The target was the cobalamin biosynthesis protein CbiX, from Bacteria: MQAAGLSHPRVALVDHGTPAEVVNRVRNAVADQLAVLLQTEVAAVAACSMERREGIEYDFNEPLLERVAQLDGWAAADVVVALFFLLPGRHAGAGGDVAEICDGLIAQHTLRSAVRTPLLGEHPRLIDILADRLRAALDSSVEQA

The starting design was an antibody Fv, with VH residues marked H: and VL residues marked L:, each chain numbered sequentially as shown: VH: QVQLQQSGPELVRPGASVKMSCKASGYTFTDYYMHWVKQRPGQALEWIGMIVPGNDPETLNQKFRGKATLNVDKSSNTAYMQLSSLTSEDSAVYYCARLTLTSSYWGQGTTLTVSS VL: DIQMTQSPASLSASVGETVTITCRASENIYIHLTWYQQKQGKSPQLLVYNRNNLAEGVPSRFSGSGSGTQFSLKINSLQPEDFGGYFCQHIKTLPLTFGGGTKLEVK

Here is the predicted structure of the unmutated complex.
């Protein structure tokens, strides 16, 4: 956070979006854990998706990253975009769709700044940490699927 | 508790200007857009524009460019809208509002009457 | 600009009836539709956001539906306090635009 020159940024945890609600609950659980972990360093953490399919059955992906400035307390915010993508793809790389969305939000003055993290899967220890937190979140659910 | 307290009713002559205020409390003023909305009697609401308190410029509906100017005073948590070159078409109730994806808070409205 | 066409403009109904108000957008707004209630002489109050989520304190007899360009607000078993004005609004792009409104009156 301080390495990017931001004092109290908001964090947008961004996944690709998914047709499976059980997968979406992982995004939300990670965002909740990040909010607790970073509570003295960031102003807020929000879970969002880059895109979604049409249809009410996919509404669980909301909000989309492109709408993040309209969340309560996020107008003209400094945002760290935490990429929750395990593998590189056309959307998450330099010049990809996430970068285009962030550039658009900055150009429209709907966010003050947007700084992206490296991909989630690029950190050697992240799987261990993620697994611990995901296990805790999933224990509150029926695991008989 | 979020509250938006607007200035009182205005009676003005055509061609004049008017400045109305919206004092915000109960939240961090600089973290939310402040919107302005016009409602003529018996007519639909019209979005005038928005401003983020701080350093960001106003964003106006093109219909209101040259008519409305939006400003804020961060030290008093107050948003302002100025309307210029008033005509009878400007007679309306004007609302300030804090609008997000999941919530809305509205001021009580300021009635503007433009009368010769 | 996205045009919002709301119908009907006026609706008469009795307590206990079920009514439906519709809103059509001139282009795809996905789920980004908001419904407001406005009692006479009062400011608007949030009723439904993101097409089908009830705002805090809104009774379950209200429901929103739709996507894309066609949306509906349904009020089951009308109560006396439900009479008044209703507006839709999109929040997809700027400028924000509102439907023309529906006046719900007691028969």
């Amino acid at each position: 956070m301080q390495a990017a020159g931001l004092s109290h940024p908001r964090v947008a945890l961004v996944d690709h979006g998914t047709p499976a609600e059980v997968v979406n609950r992982v995004r939300n659980a990670v965002a909740d854990q990040l909010a607790v972990l970073l509570q003295t360093e960031v102003a807020a953490v929000a879970a969002c998706s880059m895109e979604r399919r049409e249809g009410i059955e996919y509404d669980f992906n909301e909000p989309l990253l492109e709408r993040v400035a309209q969340l309560d307390g996020w107008a003209a915010a400094d945002v760290v975009v935490a990429l929750f993508f395990l593998l590189p793809g056309r959307h998450a790389g330099a010049g990809g769709d996430v970068a285009e969305i962030c550039d658009g939000l900055i150009a429209q003055h709907t966010l003050r700044s947007a700084v992206r993290t490296p991909l989630l899967g690029e950190h050697p220890r992240l799987i261990d940490i993620l697994a611990d937190r995901l296990r805790a979140a999933l224990d509150s659910s029926v695991e008989q699927a | 508790q979020v509250q938006l307290q607007q200035s009182g009713p205005e009676l003005v002559r055509p061609g004049a200007s008017v400045k109305m205020s919206c004092k915000a409390s109960g939240y961090t003023f600089t973290d939310y857009y402040m919107h302005w909305v016009k409602q003529r009697p018996g007519q639909a609401l019209e979005w005038i524009g928005m401003i983020v308190p701080g350093n960001d410029p106003e964003t106006l509906n093109q219909k209101f460019r040259g008519k409305a100017t939006l400003n804020v005073d961060k030290s008093s948590n107050t948003a302002y809208m100025q309307l210029s070159s008033l005509t009878s078409e400007d007679s309306a109730v004007y609302y300030c509002a804090r609008l997000t994806l999941t919530s809305s808070y509205w001021g009580q409205g300021t009635t503007l009457t433009v009368s010769s | 600009d996205i045009q919002m066409t709301q119908s009907p403009a006026s609706l008469s109904a009795s307590v206990g009836e079920t009514v439906t108000i519709t809103c059509r957008a001139s282009e795809n707004i996905y789920i980004h539709l908001t419904w407001y209630q406005q009692k006479q002489g009062k400011s608007p109050q949030l009723l439904v956001y993101n097409r089908n989520n009830l705002a805090e304190g809104v009774p379950s007899r209200f429901s929103g539906s739709g996507s894309g360009t066609q949306f509906s607000l349904k009020i089951n078993s009308l109560q006396p306090e439900d009479f008044g004005g209703y507006f839709c609004q999109h929040i997809k792009t700027l400028p924000l635009t509102f439907g023309g409104g529906t006046k719900l009156e007691v028969k």

Every structure and outcome below was computed: each is a model's view of the interface, not a laboratory result.

## H:Y32F with H:L101F

The first mutant changed two heavy-chain residues. H:Tyr32, in CDR-H1, packed on the target's Asp72 and Gly73. H:Leu101, in CDR-H3, packed on Arg67, Gln70 and Leu71 and shared a backbone hydrogen bond with Gln70. H:Y32F with H:L101F, against the target: a predicted regression from the working design, which stayed as it was. Neither Phe was placed reliably, so the contacts do not explain the loss. One possibility is that Phe was too bulky for the site that Leu101 had filled.

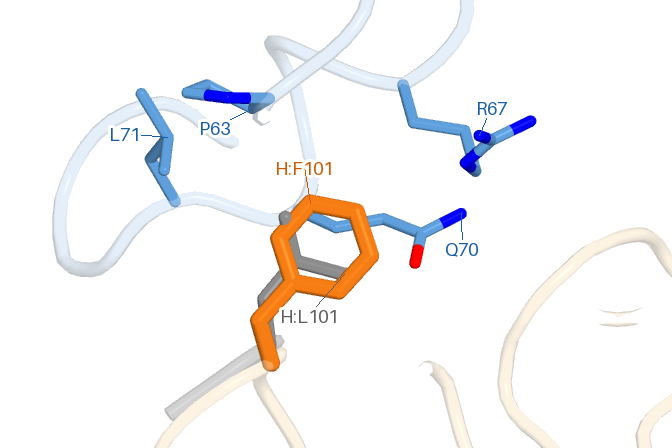
H:L101F near target residues Pro63, Arg67, Gln70 and Leu71, with the old side chain in gray, the new one in orange and the target in blue. Only one of the repeated predictions is pictured each time, with dashes for its possible hydrogen bonds; the text follows the consensus of the predictions, so the two can differ.

## H:Y32L, H:D56F and L:Y30H

H:Tyr32 was replaced again, this time by Leu. H:Asp56, in CDR-H2, had only slight contact with Ala76 and His109, and L:Tyr30, in CDR-L1, had no steady contact at all. Predicted binding after the three replacements was worse than that of the working design, and none was kept. The model gave no dependable position for any new side chain. Leu lacks the aromatic ring of Tyr, which may have cost packing on Asp72 and Gly73, but Y32F had kept a ring and also belonged to a losing mutant.

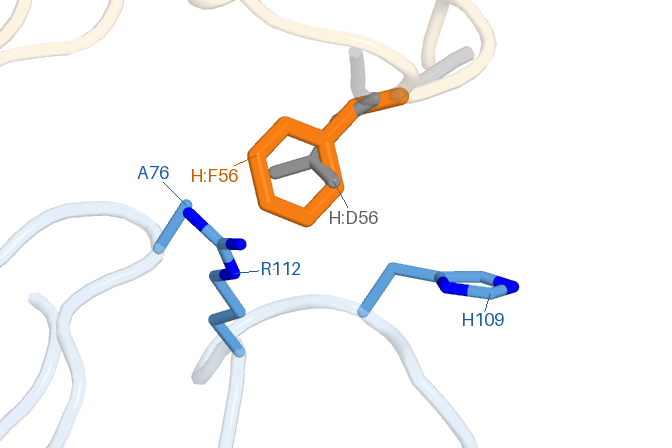
H:D56F laid onto the earlier design's pose, near target residues Ala76, His109 and Arg112.

## H:T102S, L:I31Y and L:K92Q

H:Thr102, in CDR-H3, lightly touched Asp72. L:Ile31, in CDR-L1, packed on Glu62, and L:Lys92, in CDR-L3, made a hydrogen bond to Arg67 through its backbone. Binding to the target under these replacements was predicted to be impaired, and the working design did not change. The new residues could not be placed with confidence. Tyr is much larger than Ile and may have crowded the surface at Glu62, though nothing separated its effect from the other two.

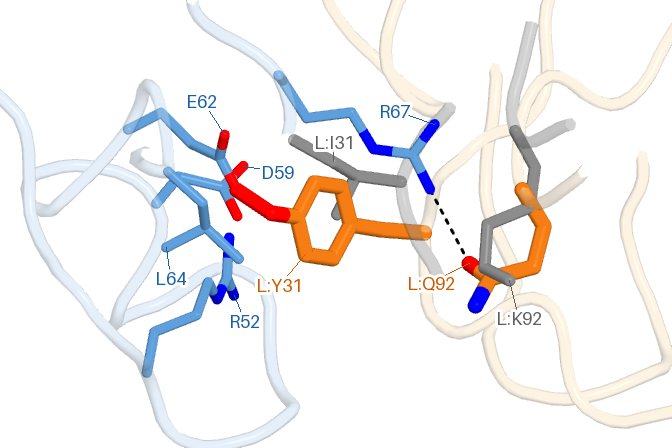
L:I31Y and L:K92Q near target residues Arg52, Asp59, Glu62, Leu64 and Arg67.

## H:T100K with L:Y30N

H:Thr100, in CDR-H3, packed on Asp72 and hydrogen-bonded to it; L:Tyr30 still had no steady contact. It would seem, from the prediction, that H:T100K with L:Y30N left affinity for the target lower, so both were dropped. Neither new side chain had a trustworthy position. Lys carries a charge opposite to that of Asp72, so charge alone does not account for the result; its greater length may have suited the site poorly.

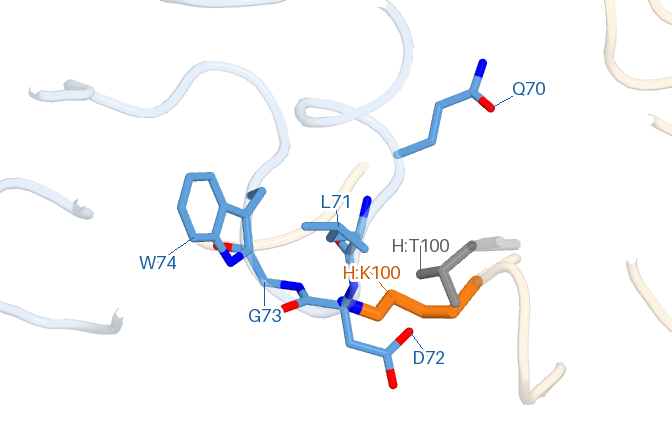
H:T100K laid onto the earlier design's pose, near target residues Gln70, Leu71, Asp72, Gly73 and Trp74.

## H:V52P, H:D56Y and L:K92E

H:Val52, in CDR-H2, packed on Ala75 and Ala76. H:Asp56 touched Ala76 and His109 only slightly, and L:Lys92 held Arg67 through its backbone. The mutant was predicted to be less able to bind the target, and the working design was retained. Again the replacements had no reliable placement. The contacts offered no explanation: Glu92 would even have brought a charge opposite to that of Arg67.

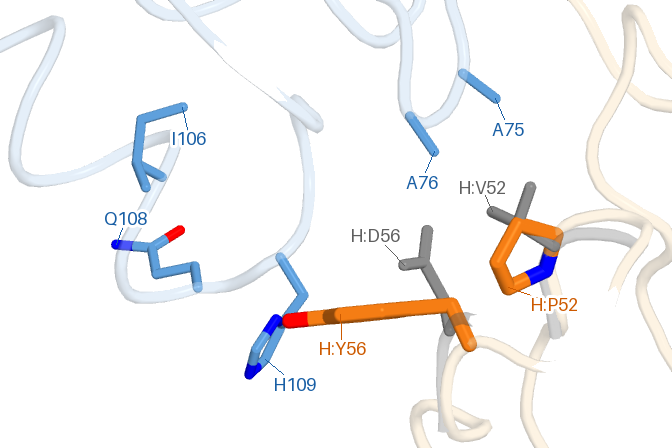
H:D56Y and H:V52P laid onto the earlier design's pose, near target residues Ala75, Ala76, Ile106, Gln108 and His109.

## H:Y33F, H:P57H, L:H32F and L:K92L

H:Tyr33, in CDR-H1, packed on Ala75, and its side chain hydrogen-bonded to the backbone of Thr110. H:Pro57, in CDR-H2, packed on His109; L:His32, in CDR-L1, packed on Arg67; and L:Lys92 kept its backbone bond to Arg67. Binding to the target after these four replacements was greatly improved, tentatively, as a prediction. All four entered the working design.

H:Phe33 packed on Ala69, Ala75 and Thr110, H:His57 stayed on His109, and L:Phe32 covered Glu62 as well as Arg67. L:Leu92 had light contact with Arg67 and Gln70. Elsewhere, H:Asn55 bonded to the backbone of His109 and H:Thr102 to Asp72. The wider packing of the two Phe residues may have helped, but no single replacement could be credited.

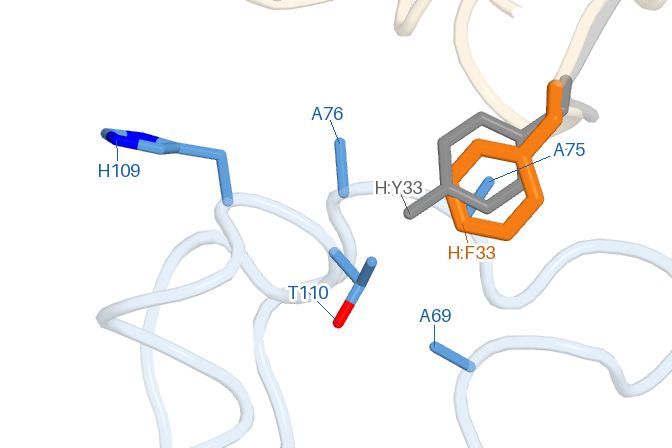
H:Y33F near target residues Ala69, Ala75, Ala76, His109 and Thr110.

## H:T102Q, L:Y30S and L:I91L

In the new working design, H:Thr102 hydrogen-bonded to Asp72, L:Tyr30 packed on Arg52, and L:Ile91, in CDR-L3, bonded to Gln70 through its backbone. H:T102Q, L:Y30S and L:I91L, against the target: a predicted improvement on the working design, which took up all three. H:Gln102 packed on Asp72 and bonded to its backbone, L:Ser30 hydrogen-bonded to Arg52 and Glu62, and L:Leu91 kept the bond to Gln70. A small polar residue plausibly suited the charged pair at position 30, although polar Asn there had been part of a losing mutant.

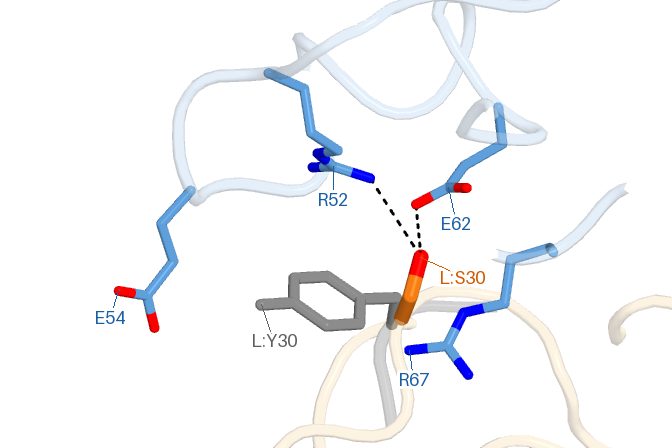
L:Y30S near target residues Arg52, Glu54, Glu62 and Arg67.

## H:H57K, H:Q102K and L:S30G

H:His57 packed on His109, H:Gln102 packed on Asp72 and bonded to its backbone, and L:Ser30 bonded to Arg52 and Glu62. Predicted binding after these replacements was far worse than that of the working design, which was left alone. No new residue was confidently positioned. Gly has no side chain with which to replace the hydrogen bonds of Ser30, which may be part of the reason.

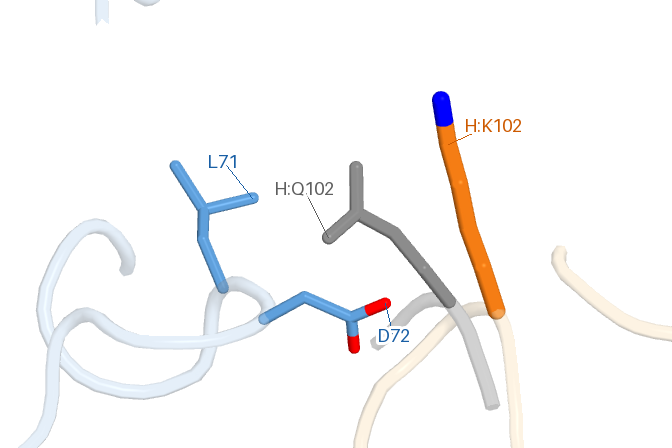
H:Q102K laid onto the earlier design's pose, near target residues Leu71 and Asp72.

## H:N55L with L:L96N

H:Asn55, in CDR-H2, hydrogen-bonded to the backbone of His109. L:Leu96, in CDR-L3, had no steady contact. Binding to the target under the pair was predicted to be improved, and both replacements were carried forward. H:Leu55 packed on Ala76, His109 and Arg112, while L:Asn96 still touched nothing steadily. H:Gly54 gained a backbone hydrogen bond to Arg112. The likely reason is that nonpolar packing by Leu55 more than repaid the lost hydrogen bond.

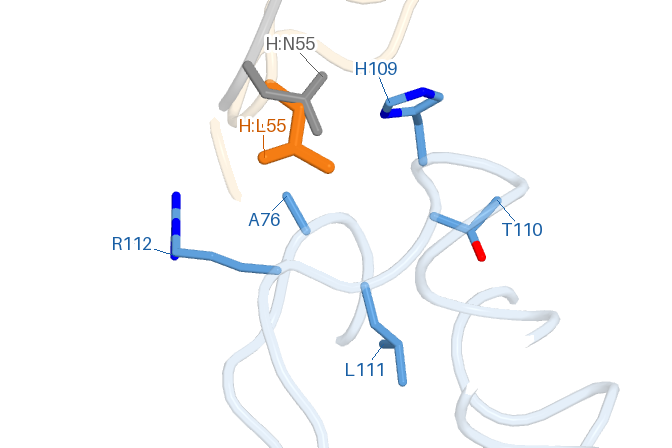
H:N55L near target residues Ala76, His109, Thr110, Leu111 and Arg112.

## H:Q102K with L:L92K

H:Gln102 still packed on Asp72 and bonded to its backbone. L:Leu92 now packed on Arg67 as well as bonding to it through its own backbone. It would seem, on the model's evidence, that this pair left affinity for the target lower; neither replacement was kept. H:Lys102 lost steady contact. L:Lys92 kept the backbone bond but set its positive charge close to that of Arg67, and this repulsion probably contributed.

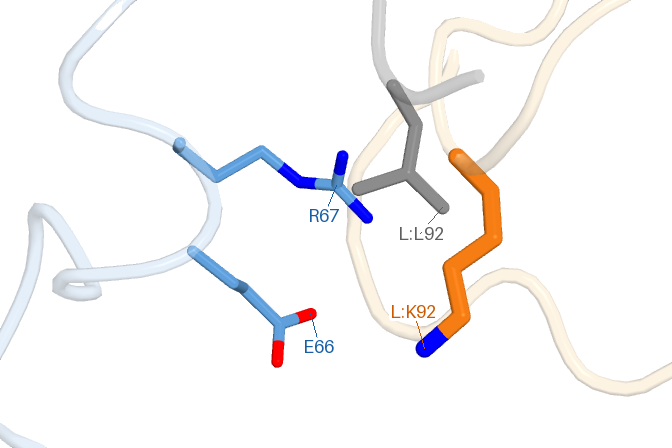
L:L92K near target residues Glu66 and Arg67.

## H:D31F with H:H57L

H:Asp31, in CDR-H1, formed a salt bridge with Arg10, packed on Gly73 and shared backbone hydrogen bonds with Trp74 and Ala75. H:His57 packed on His109. The mutant was predicted to be less able to bind the target, and the working design stood. H:Phe31 kept the backbone bonds and packed on Arg10 and Gly73, and H:Leu57 still packed on His109. Contacts from H:Gly54 and H:Leu55 to Arg112 disappeared. Phe has no charge to pair with Arg10, a likely cost.

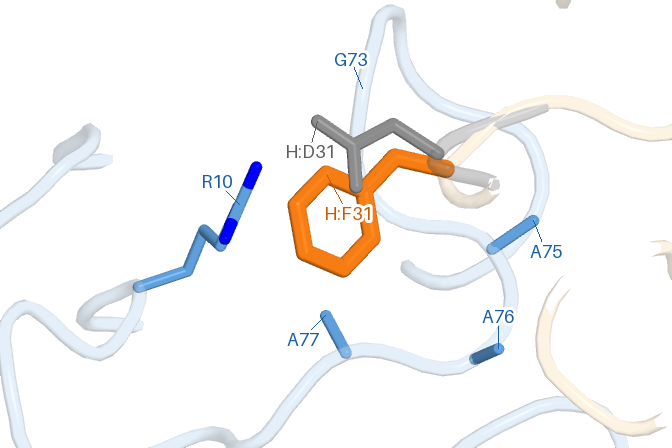
H:D31F near target residues Arg10, Gly73, Ala75, Ala76 and Ala77.

## H:V52T with L:L94N

H:Val52 packed on Ala76; L:Leu94, in CDR-L3, had no steady contact. Binding to the target after the two replacements was improved, tentatively, as a prediction, and both joined the working design. H:Thr52 stayed packed on Ala76 and its side chain hydrogen-bonded to the backbone of His109. L:Asn94 remained without steady contact. L:Asn28 lost its hydrogen bond to Glu54. Thr is close to Val in size but adds a hydroxyl, which probably explains the gain.

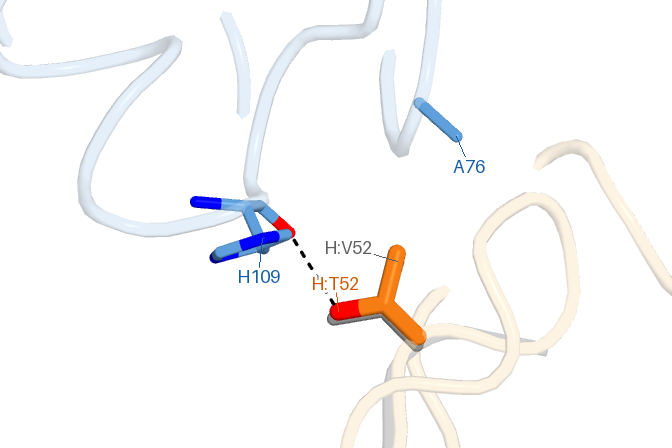
H:V52T near target residues Ala76 and His109.

## H:T52L, H:L55I and L:R51K

H:Thr52 had the contacts just described, H:Leu55 packed on Ala76, His109 and Arg112, and L:Arg51, in CDR-L2, packed on Asp59 and formed a salt bridge with it. The three replacements, against the target: a predicted regression from the working design, which kept its own residues. H:Leu52 packed on Ala75, Ala76 and Thr110, H:Ile55 exchanged Arg112 for Leu111, and L:Lys51 kept only the salt bridge. Leu cannot make the side-chain hydrogen bond of Thr52, which may have outweighed its added packing.

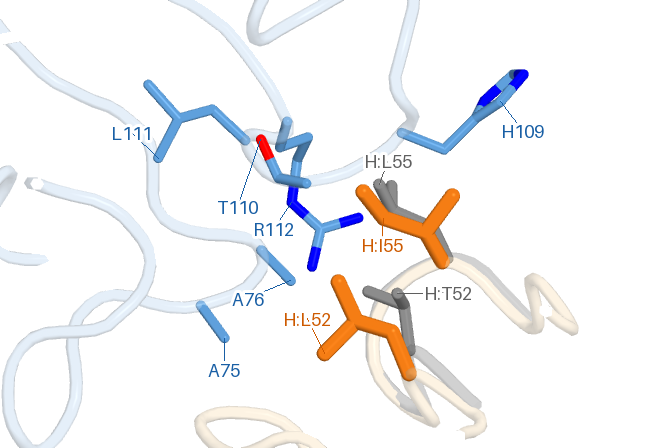
H:L55I and H:T52L near target residues Ala75, Ala76, His109, Thr110, Leu111 and Arg112.

## H:F33S, H:L55F and L:L91D

H:Phe33 packed on Ala69, Gln70, Ala75 and Thr110. H:Leu55 packed as before, and L:Leu91 bonded to Gln70 through its backbone. Predicted binding after these replacements was worse than that of the working design, and all were set aside. H:Phe55 reached more residues, adding Thr110 and Leu111, and L:Asp91 formed a salt bridge with Arg67. But H:Ser33 kept only slight contact with Ala75, and H:Thr52 lost both its contacts. Ser is probably too small to replace the packing of Phe33.

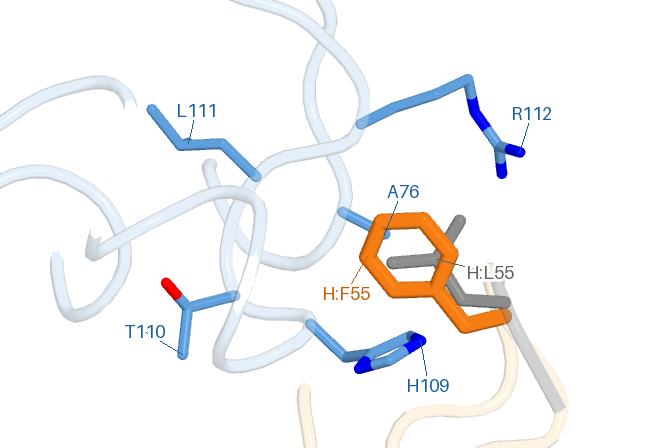
H:L55F near target residues Ala76, His109, Thr110, Leu111 and Arg112.

## H:G54E with L:L92K

H:Gly54, in CDR-H2, bonded to Arg112 through its backbone, and L:Leu92 packed on Arg67 and bonded to it through its backbone. Binding to the target under this pair was predicted to be impaired, and neither replacement was adopted. The binder settled in a different pose: H:Glu54 formed a salt bridge with Arg10, and L:Lys92 lay loosely near Val36, Leu37 and Asp128. With the whole pose altered, the contacts could not assign the loss to either replacement.

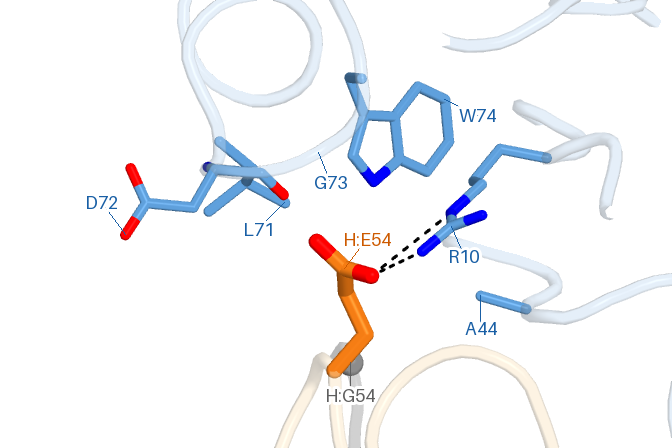
H:G54E, with the old binder laid onto the new pose, near target residues Arg10, Ala44, Leu71, Asp72, Gly73 and Trp74.

## The best design

The best design was the mutant that added H:V52T and L:L94N, predicted to bind far better than the start: VH: QVQLQQSGPELVRPGASVKMSCKASGYTFTDYFMHWVKQRPGQALEWIGMITPGLDHETLNQKFRGKATLNVDKSSNTAYMQLSSLTSEDSAVYYCARLTLQSSYWGQGTTLTVSS VL: DIQMTQSPASLSASVGETVTITCRASENISIFLTWYQQKQGKSPQLLVYNRNNLAEGVPSRFSGSGSGTQFSLKINSLQPEDFGGYFCQHLLTNPNTFGGGTKLEVK

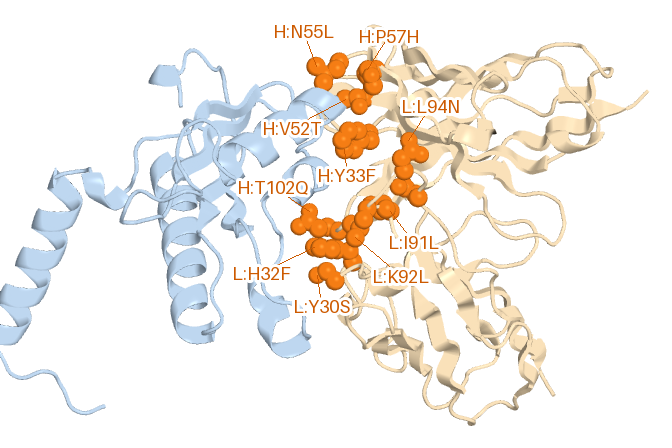
The whole final complex, with the target in pale blue, the binder in pale orange and the side chains that differ from the start as orange spheres.

## What this target wants from a binder

Every mutant combined replacements, so these lessons are what the predictions favor, not isolated effects.

On the heavy chain, they favor an acid at 31 to pair with Arg10, Tyr at 32, and a large aromatic at 33 over Ala69, Gln70, Ala75 and Thr110. Position 52 suited Thr, small enough to pack on Ala76 and able to bond to the backbone of His109; Pro and Leu appeared only in losing mutants. Position 55 suited Leu, while Ile and Phe fared worse in company. His at 57 sat well on His109. In CDR-H3, Thr100, Gln102 and Ser103 served Asp72 with polar side chains, and Leu101 lay against Gln70.

On the light chain, the predictions favor Ser at 30 for Arg52 and Glu62, Ile at 31, Phe at 32, Arg at 51 for Asp59, and Leu at 91 and 92.

The clearest caution concerns Lys. At L:92 it put like charge near Arg67 in one losing mutant and accompanied a changed pose in another. At H:100 and H:102 it lost despite the negative charge of Asp72. A new salt bridge was no guarantee either: L:Asp91 and H:Glu54 each gained one in mutants predicted to bind worse.